The target is an SHSP domain-containing protein from Acidobacteriota, possibly a single domain of it.

Target sequence: MAFARWDPIRDLLAIQQRLAQFAPGPTGWVPPVDLHETAEQYILIAEVPGLQRDDLEIRLHDGHLVLSGVRREPPVACEQYHRIERGHGSFSRTFHLPLPVDADRIVADLRDGVLTISCPKSDSVSRRIQVK

Starting antibody Fv, with the heavy chain (HC) and light chain (LC) each numbered sequentially: VH: DVQLQESGPSLVKPSQTLSLTCSVTGDSITRSFWSWIRKFPGNRLEYMGYVNYEGGTGYNPSLKSRISITRDTSKNQYYLDLNSVTTEDTATYYCANTLNGYWGQGTLVTVSA VL: DIVLTQSPATLSVTPGNSVSLSCRASQSVLIFVHWYQQKSHESPRLLIKYADVRMSGIPSRFSGSGSGTDFTLSINSVETEDFGMYFCQQSNIYGTTFGGGTKLEIK

Folding the sequences together gives this model.
């Protein structure tokens, strides 16, 4: 007796699409995200419709920009659904920034369901070297 | 210290390709972004494009059909090719690292029959 | 494309006086405006990054301010070596653009 088997091409494409979204499981949601780079900055653009600033967290950790948050279900239950396609739940996306950034000058703007995170590059690392 | 120097012809005929070289010393072109910028008569600056640390490029849309920026990491040089030039391409051409404020001295290129 | 409009086009000043140069963006560029000085026969010199970060070696009489769409370069007590062209620059996902420049000249 054989297992149910992948259609190799279609199943690989479906798996690849789910992995590319970095979503936790089939019920999760992951925002679509573009990361752009200019000479002076990194610009991350995420489509996060319906999310508020309190639903989002932005961290810079060891050269990685981490965007996390939660997409909550509506608080009011509908009498009946004919189609449910919207995902919900917690998400986390991590982006490697190859060049150093000035964490103190990272700015984020949430407008019309689009989050823009702009990370200014550091042109030099200013440091005081302590001598013991 | 980082130095950039443009080299290439100062006179190019219309319809030809303008080709310039930027020689970089004091830093590797595999680190950061390296740009071409030109200044027209009348003091207008135009950003032309870049090559980045991975060899990726980005071009000004107004030039996209005519411009190519390439590099040779073994020579630590990067290049501008601008095809099908006209007299309106007469300008002083700079290579630059805009993040760190490093600019070449500039080279005037005149497009004339 | 983001248009950067610099004003005034020419600013005449007596050395020792203070001036302000304006750069206005057609849409928000947050803090990502940079200021350059270019004297005759010289390459542009980066003065200020990210609206208000003065580059190493730039005299403290130069300062920048602003965010969003309106940016200012201030020069306190202009000196004779300060005369020349001043440009603002921005970069975003739509590309990199420069302002038209302000010529600072002796009155």
């Amino acid at each position: 007796m054989a297992f149910a088997r992948w259609d190799p091409i279609r199943d690989l494409l479906a798996i690849q699409q789910r992995l590319a979204q970095f979503a936790p499981g089939p019920t999760g949601w992951v925002p679509p995200v573009d990361l752009h780079e200019t000479a002076e900055q990194y610009i991350l653009i995420a489509e996060v419709p319906g999310l508020q600033r309190d639903d989002l967290e932005i961290r810079l950790h060891d050269g990685h920009l981490v965007l996390s948050g939660v997409r909550r279900e509506p608080p009011v239950a509908c009498e009946q659904y004919h189609r449910i396609e919207r995902g919900h739940g917690s998400f986390s996306r991590t982006f490697h920034l190859p060049l150093p950034v000035d964490a103190d000058r990272i700015v984020a703007d949430l407008r019309d369901g689009v989050l823009t995170i702009s990370c200014p590059k550091s042109d030099s690392v200013s440091r005081r070297i302590q001598v013991k | 210290d980082v130095q950039l120097q443009e080299s290439g012809p100062s006179l190019v005929k219309p319809s030809q390709t303008l080709s310039l070289t930027c020689s970089v010393t004091g830093d590797s072109i595999t680190r950061s972004f390296w740009s071409w910028i030109r200044k027209f008569p009348g003091n207008r600056l135009e950003y032309m494009g870049y090559v980045n640390y991975e060899g990726g490029t980005g071009y000004n849309p107004s030039l996209k059909s005519r411009i190519s920026i390439t590099r040779d990491t073994s020579k630590n040089q990067y290049y501008l090719d601008l095809n099908s030039v006209t007299t309106e391409d007469t300008a002083t051409y700079y290579c630059a690292n805009t993040l760190n404020g490093y600019w070449g001295q500039g080279t005037l290129v005149t497009v004339s029959a | 494309d983001i248009v950067l409009t610099q004003s005034p086009a020419t600013l005449s000043v007596t050395p020792g006086n203070s001036v302000s140069l304006s750069c206005r963006a057609s849409q928000s560029v947050l803090i990502f405006v940079h200021w350059y000085q270019q004297k005759s026969h010289e390459s542009p010199r980066l003065l200020i990054k990210y609206a208000d970060v003065r580059m190493s070696g730039i005299p403290s009489r130069f300062s920048g301010s602003g965010s969003g769409t309106d940016f200012t370069l201030s020069i306190n007590s202009v000196e004779t070596e300060d005369f020349g062209m001043y440009f603002c620059q921005q970069s975003n996902i739509y590309g990199t653009t420069f302002g038209g420049g302000t010529k600072l000249e002796i009155k």

Every structure and outcome here is a model's prediction, and none comes from the bench.

Our first candidate is LC D52Y+M55S, and by the model's reckoning it is a weaker binder than the starting design. LC Asp52, in CDR-L2, forms a salt bridge with target Arg105, whereas tyrosine only grazes that arginine. LC position 55 makes no lasting contact either way. The lost charge pair is the likely cause, though the two mutations are not tested apart.

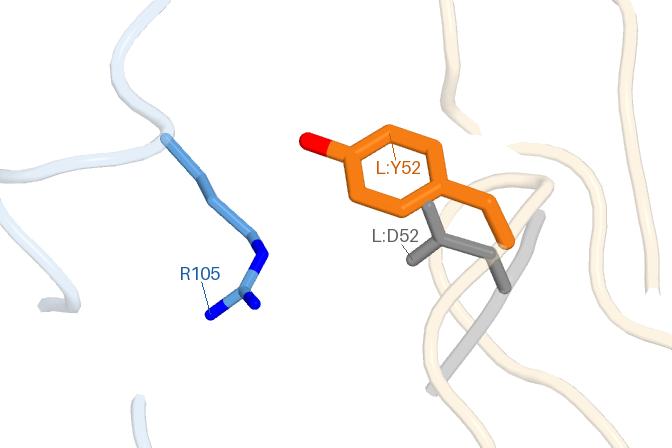
LC D52Y beside target Arg105, with the old side chain in gray, the new one in orange and the target in blue. Each close-up shows one of several predicted models, with close polar atoms joined by dashes; the description keeps to bonds found in a majority of the models.

Against the running best, HC S32G is predicted to leave us a poorer binder. Serine at this CDR-H1 position brushes target Leu99. Glycine gives that up, and HC Tyr53 also stops resting on target Pro98. Perhaps the more flexible glycine loosens the neighboring loops.

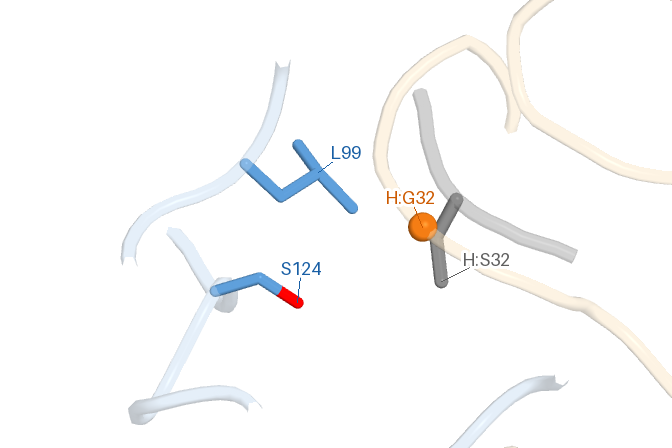
HC S32G with target Leu99 and Ser124.

If the binder undergoes LC K49H, its complex is expected to form about as readily. This framework lysine has no persistent contact in the starting design, and histidine only just reaches target Glu40. Little changes at the interface, and we keep lysine.

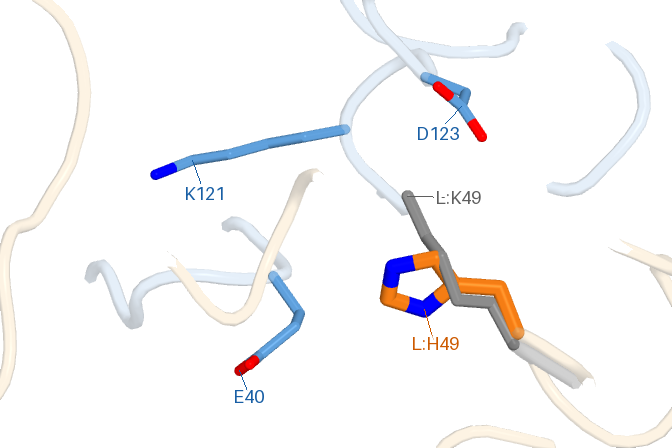
LC K49H with target Glu40, Lys121 and Asp123.

As a result of HC S32F, predicted affinity is essentially neither gained nor lost. The serine's light touch on target Leu99 gives way to a ring lying against target Ser124. There is room for bulk here, but a small polar partner probably offers phenylalanine little reward. Serine stays.

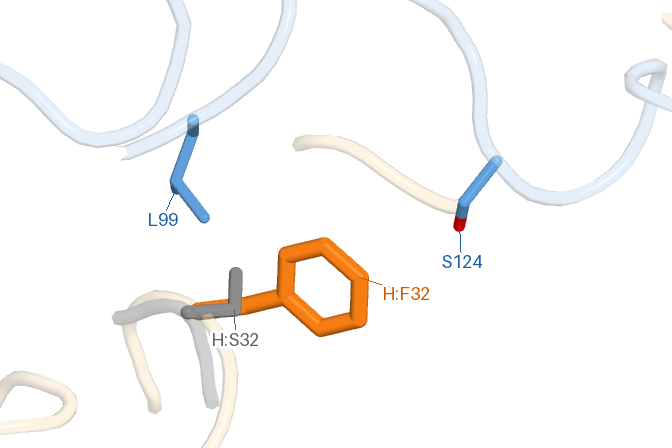
HC S32F with target Leu99 and Ser124.

In terms of modelled binding, HC G58N + LC Y94D makes the binder inferior to the running best. Neither position, in CDR-H2 and CDR-L3 respectively, holds the target before or after. Yet LC Ser91 loses its packing against target Thr38, and LC Ile93 leaves target Ile43 and Ile45. This suggests a disturbed CDR-L3, although we cannot assign it to either mutation.

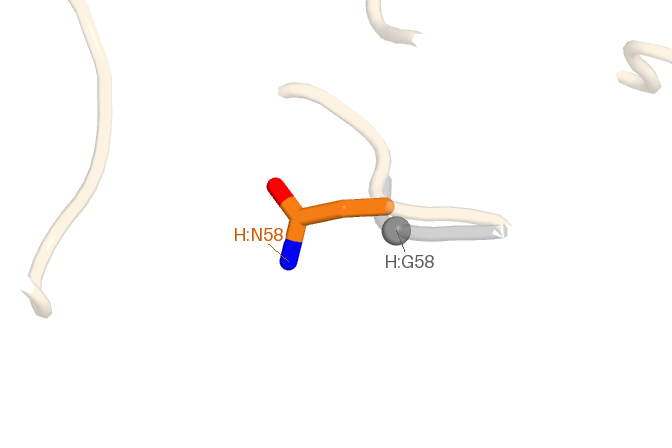
HC G58N, with no target residue near enough to draw.

Looking at LC L30F+I93Q, the predicted binding verdict is favorable. In CDR-L1, LC Leu30 reaches only target Val107, while phenylalanine spreads across Val107, Asp109 and Thr116. In CDR-L3, LC Gln93 retains isoleucine's contacts with target His36 and Ile45 but drops Ile43. LC Gln89 also loses its hydrogen bond to target Glu40. A broad ring covering the target's strands plausibly outweighs these losses, but the credit belongs to the pair, and we carry both forward.

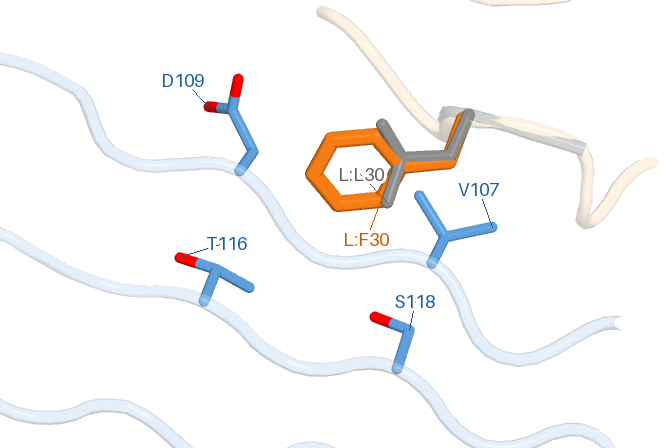
LC L30F with target Val107, Asp109, Thr116 and Ser118.

By the model's reckoning, the LC I31Y variant is a stronger binder than the running best. Isoleucine at this CDR-L1 position sits against target Val107. Tyrosine keeps that contact, lies along target Arg105 and hydrogen-bonds to its backbone. Nearby, the backbone of LC Tyr50 gains a hydrogen bond to that arginine, LC Val53 eases off it, and LC Phe30 picks up target Ser118. Tyrosine seems to suit a spot where nonpolar surface adjoins an available backbone group. This becomes the running best.

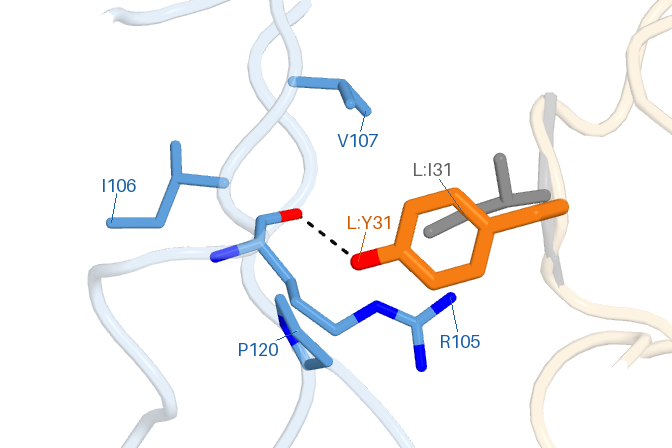
LC I31Y with target Arg105, Ile106, Val107 and Pro120.

Against the running best, LC V53Q is predicted to leave binding about unchanged. This CDR-L2 valine now merely skims target Arg105, and the longer glutamine skims both Arg105 and Asp123. Such glancing contacts probably count for little, and we keep valine.

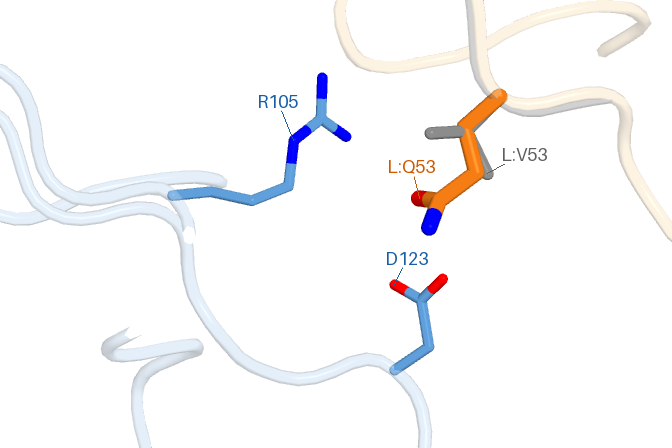
LC V53Q with target Arg105 and Asp123, the old binder laid onto the new pose.

With HC L99I, the complex is expected to form about as readily as before. Leucine in CDR-H3 leans on target Glu40, and isoleucine adds target Ala39. The two similarly hydrophobic isomers appear to do the same job, so an added contact need not be a gain. Leucine stays.

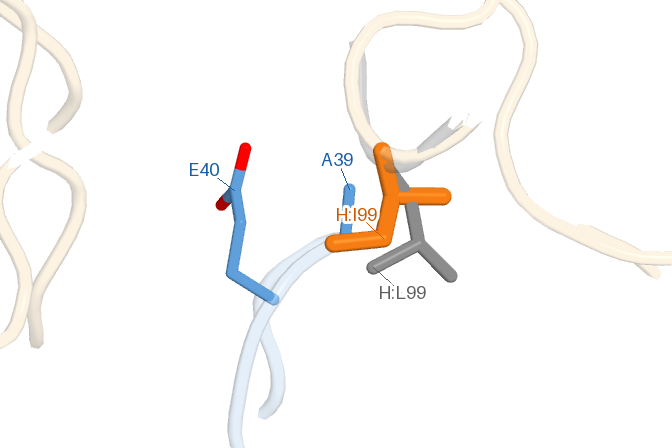
HC L99I with target Ala39 and Glu40.

As a result of HC Y53F + LC S28G, a great deal of predicted affinity is lost. HC Tyr53, in CDR-H2, hydrogen-bonds to target Glu37 and nestles against Glu37, Pro98 and Leu99. LC Ser28, in CDR-L1, has no stable contact. The model cannot place this candidate reliably, so we have no new contacts to read. Removing the hydroxyl that pairs with the carboxylate is a natural suspect, but glycine could also unsettle its loop.

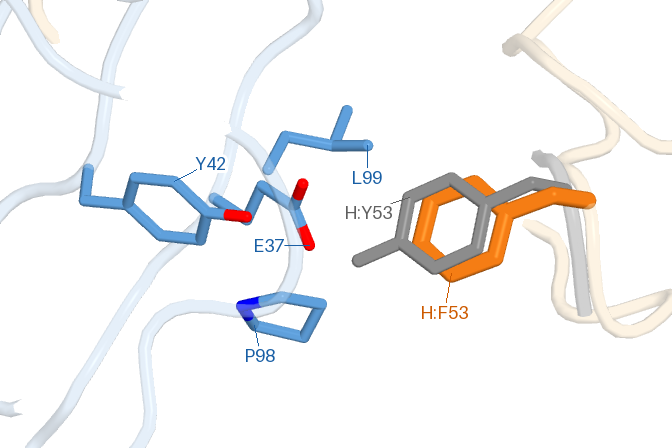
HC Y53F with target Glu37, Tyr42, Pro98 and Leu99, the variant laid onto the earlier design's pose.

In terms of computed binding, LC S91T makes the binder far inferior to the running best. This CDR-L3 serine fits against target Thr38, hydrogen-bonds to target Glu40 and uses its backbone to bond to target Gln41. With threonine, only the backbone bond survives. Threonine still has a hydroxyl, so we infer that its extra methyl group spoils the geometry of a tight site.

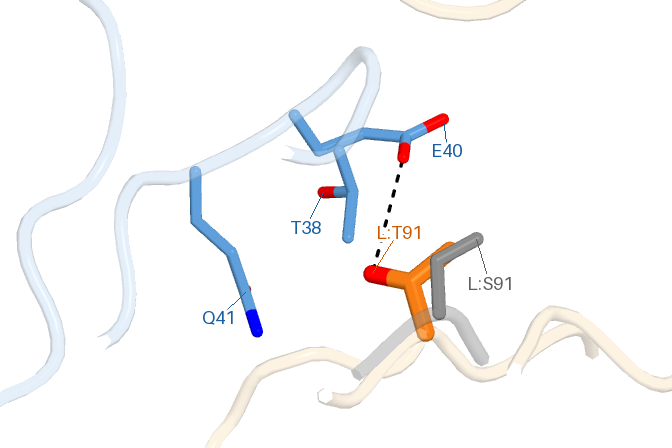
LC S91T with target Thr38, Glu40 and Gln41.

Looking at HC F33H + LC Q93P, the predicted verdict is strongly unfavorable. HC Phe33, in CDR-H1, covers target Glu37, Thr38 and Ala39. Histidine lets go of Glu37 but adds a hydrogen bond to the Ala39 backbone. LC Pro93 meets target His36, Ile43 and Ile45, as glutamine does in the current running best. Target Glu40 regains its bond with LC Gln89 and loses its packing with HC Leu99. These modest changes do not explain so large a drop. The smaller, more polar ring or proline's backbone constraint could be responsible.

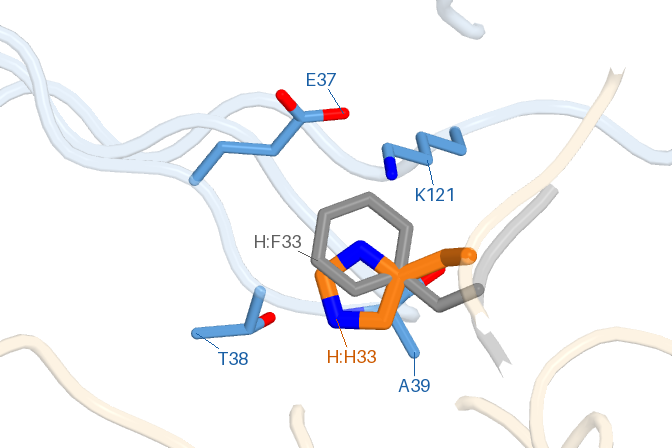
HC F33H with target Glu37, Thr38, Ala39 and Lys121.

By the model's reckoning, LC Q89Y gives a stronger binder than the running best. Glutamine at this CDR-L3 position hardly reaches target Glu40, while tyrosine presses against it and makes a hydrogen bond. LC Ser91 gains a hydrogen bond to target Thr38, though LC Gln93 loses target Ile43. The long, rigid side chain probably holds its hydroxyl where the carboxylate can use it. We carry this mutation forward.

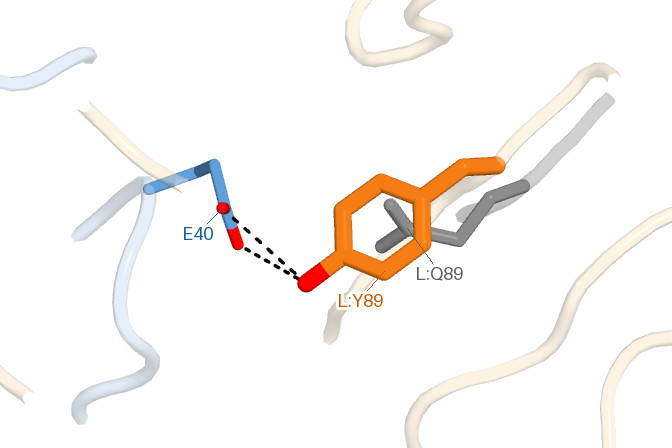
LC Q89Y with target Glu40.

Against the running best, HC T98I is predicted to leave a poorer binder. This CDR-H3 threonine hydrogen-bonds to target Glu40. Isoleucine has no hydroxyl and only brushes target Ala39 and Glu40. HC Leu99 gains contact with target Ala39, but LC Ser91 loses its bond to target Thr38. Trading a donor for hydrocarbon beside a carboxylate is the likely cost, and threonine stays.

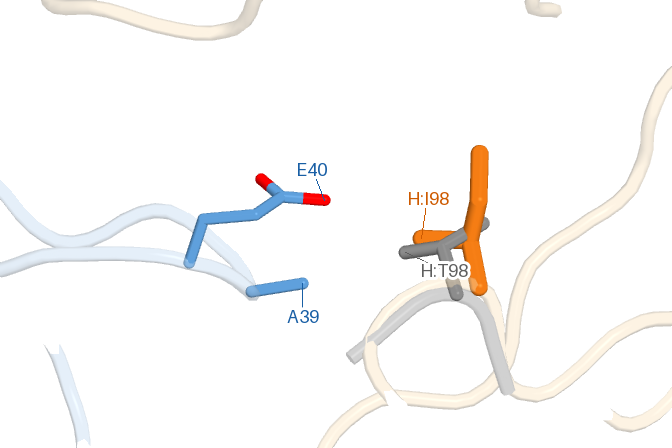
HC T98I with target Ala39 and Glu40.

The best design overall therefore carries LC L30F+I31Y+Q89Y+I93Q, with the HC unchanged. It is predicted to bind far better than the start, and the model is confident in its interface.

Final sequence: VH: DVQLQESGPSLVKPSQTLSLTCSVTGDSITRSFWSWIRKFPGNRLEYMGYVNYEGGTGYNPSLKSRISITRDTSKNQYYLDLNSVTTEDTATYYCANTLNGYWGQGTLVTVSA VL: DIVLTQSPATLSVTPGNSVSLSCRASQSVFYFVHWYQQKSHESPRLLIKYADVRMSGIPSRFSGSGSGTDFTLSINSVETEDFGMYFCYQSNQYGTTFGGGTKLEIK

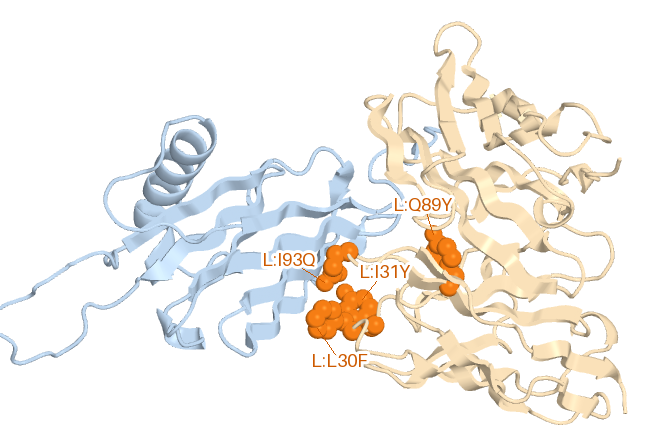
The whole final complex, with the target in pale blue, the binder in pale orange and the side chains that differ from the start as orange spheres.

So what does this target want? The predictions favor hydrogen-bond donors around target Glu40: threonine at HC 98, tyrosine at LC 89 and a small serine at LC 91. At target Glu37, they favor keeping HC Phe33 and Tyr53, though each is changed only alongside another mutation.

They also favor aromatic coverage around target Arg105 and Val107, from LC Tyr31 and probably LC Phe30, with LC Asp52 answering the arginine's charge. LC Phe32, His34, Tyr50 and Gln93 and HC Leu99 fill out the final modelled interface, where LC Lys49 also pairs with target Asp123.

The predictions argue against extra bulk at LC 91, a nonpolar side chain at HC 98 and glycine at HC 32. They offer no clear reward for glancing contacts at LC 49 or 53, and they counsel care even with loop residues that do not touch the target.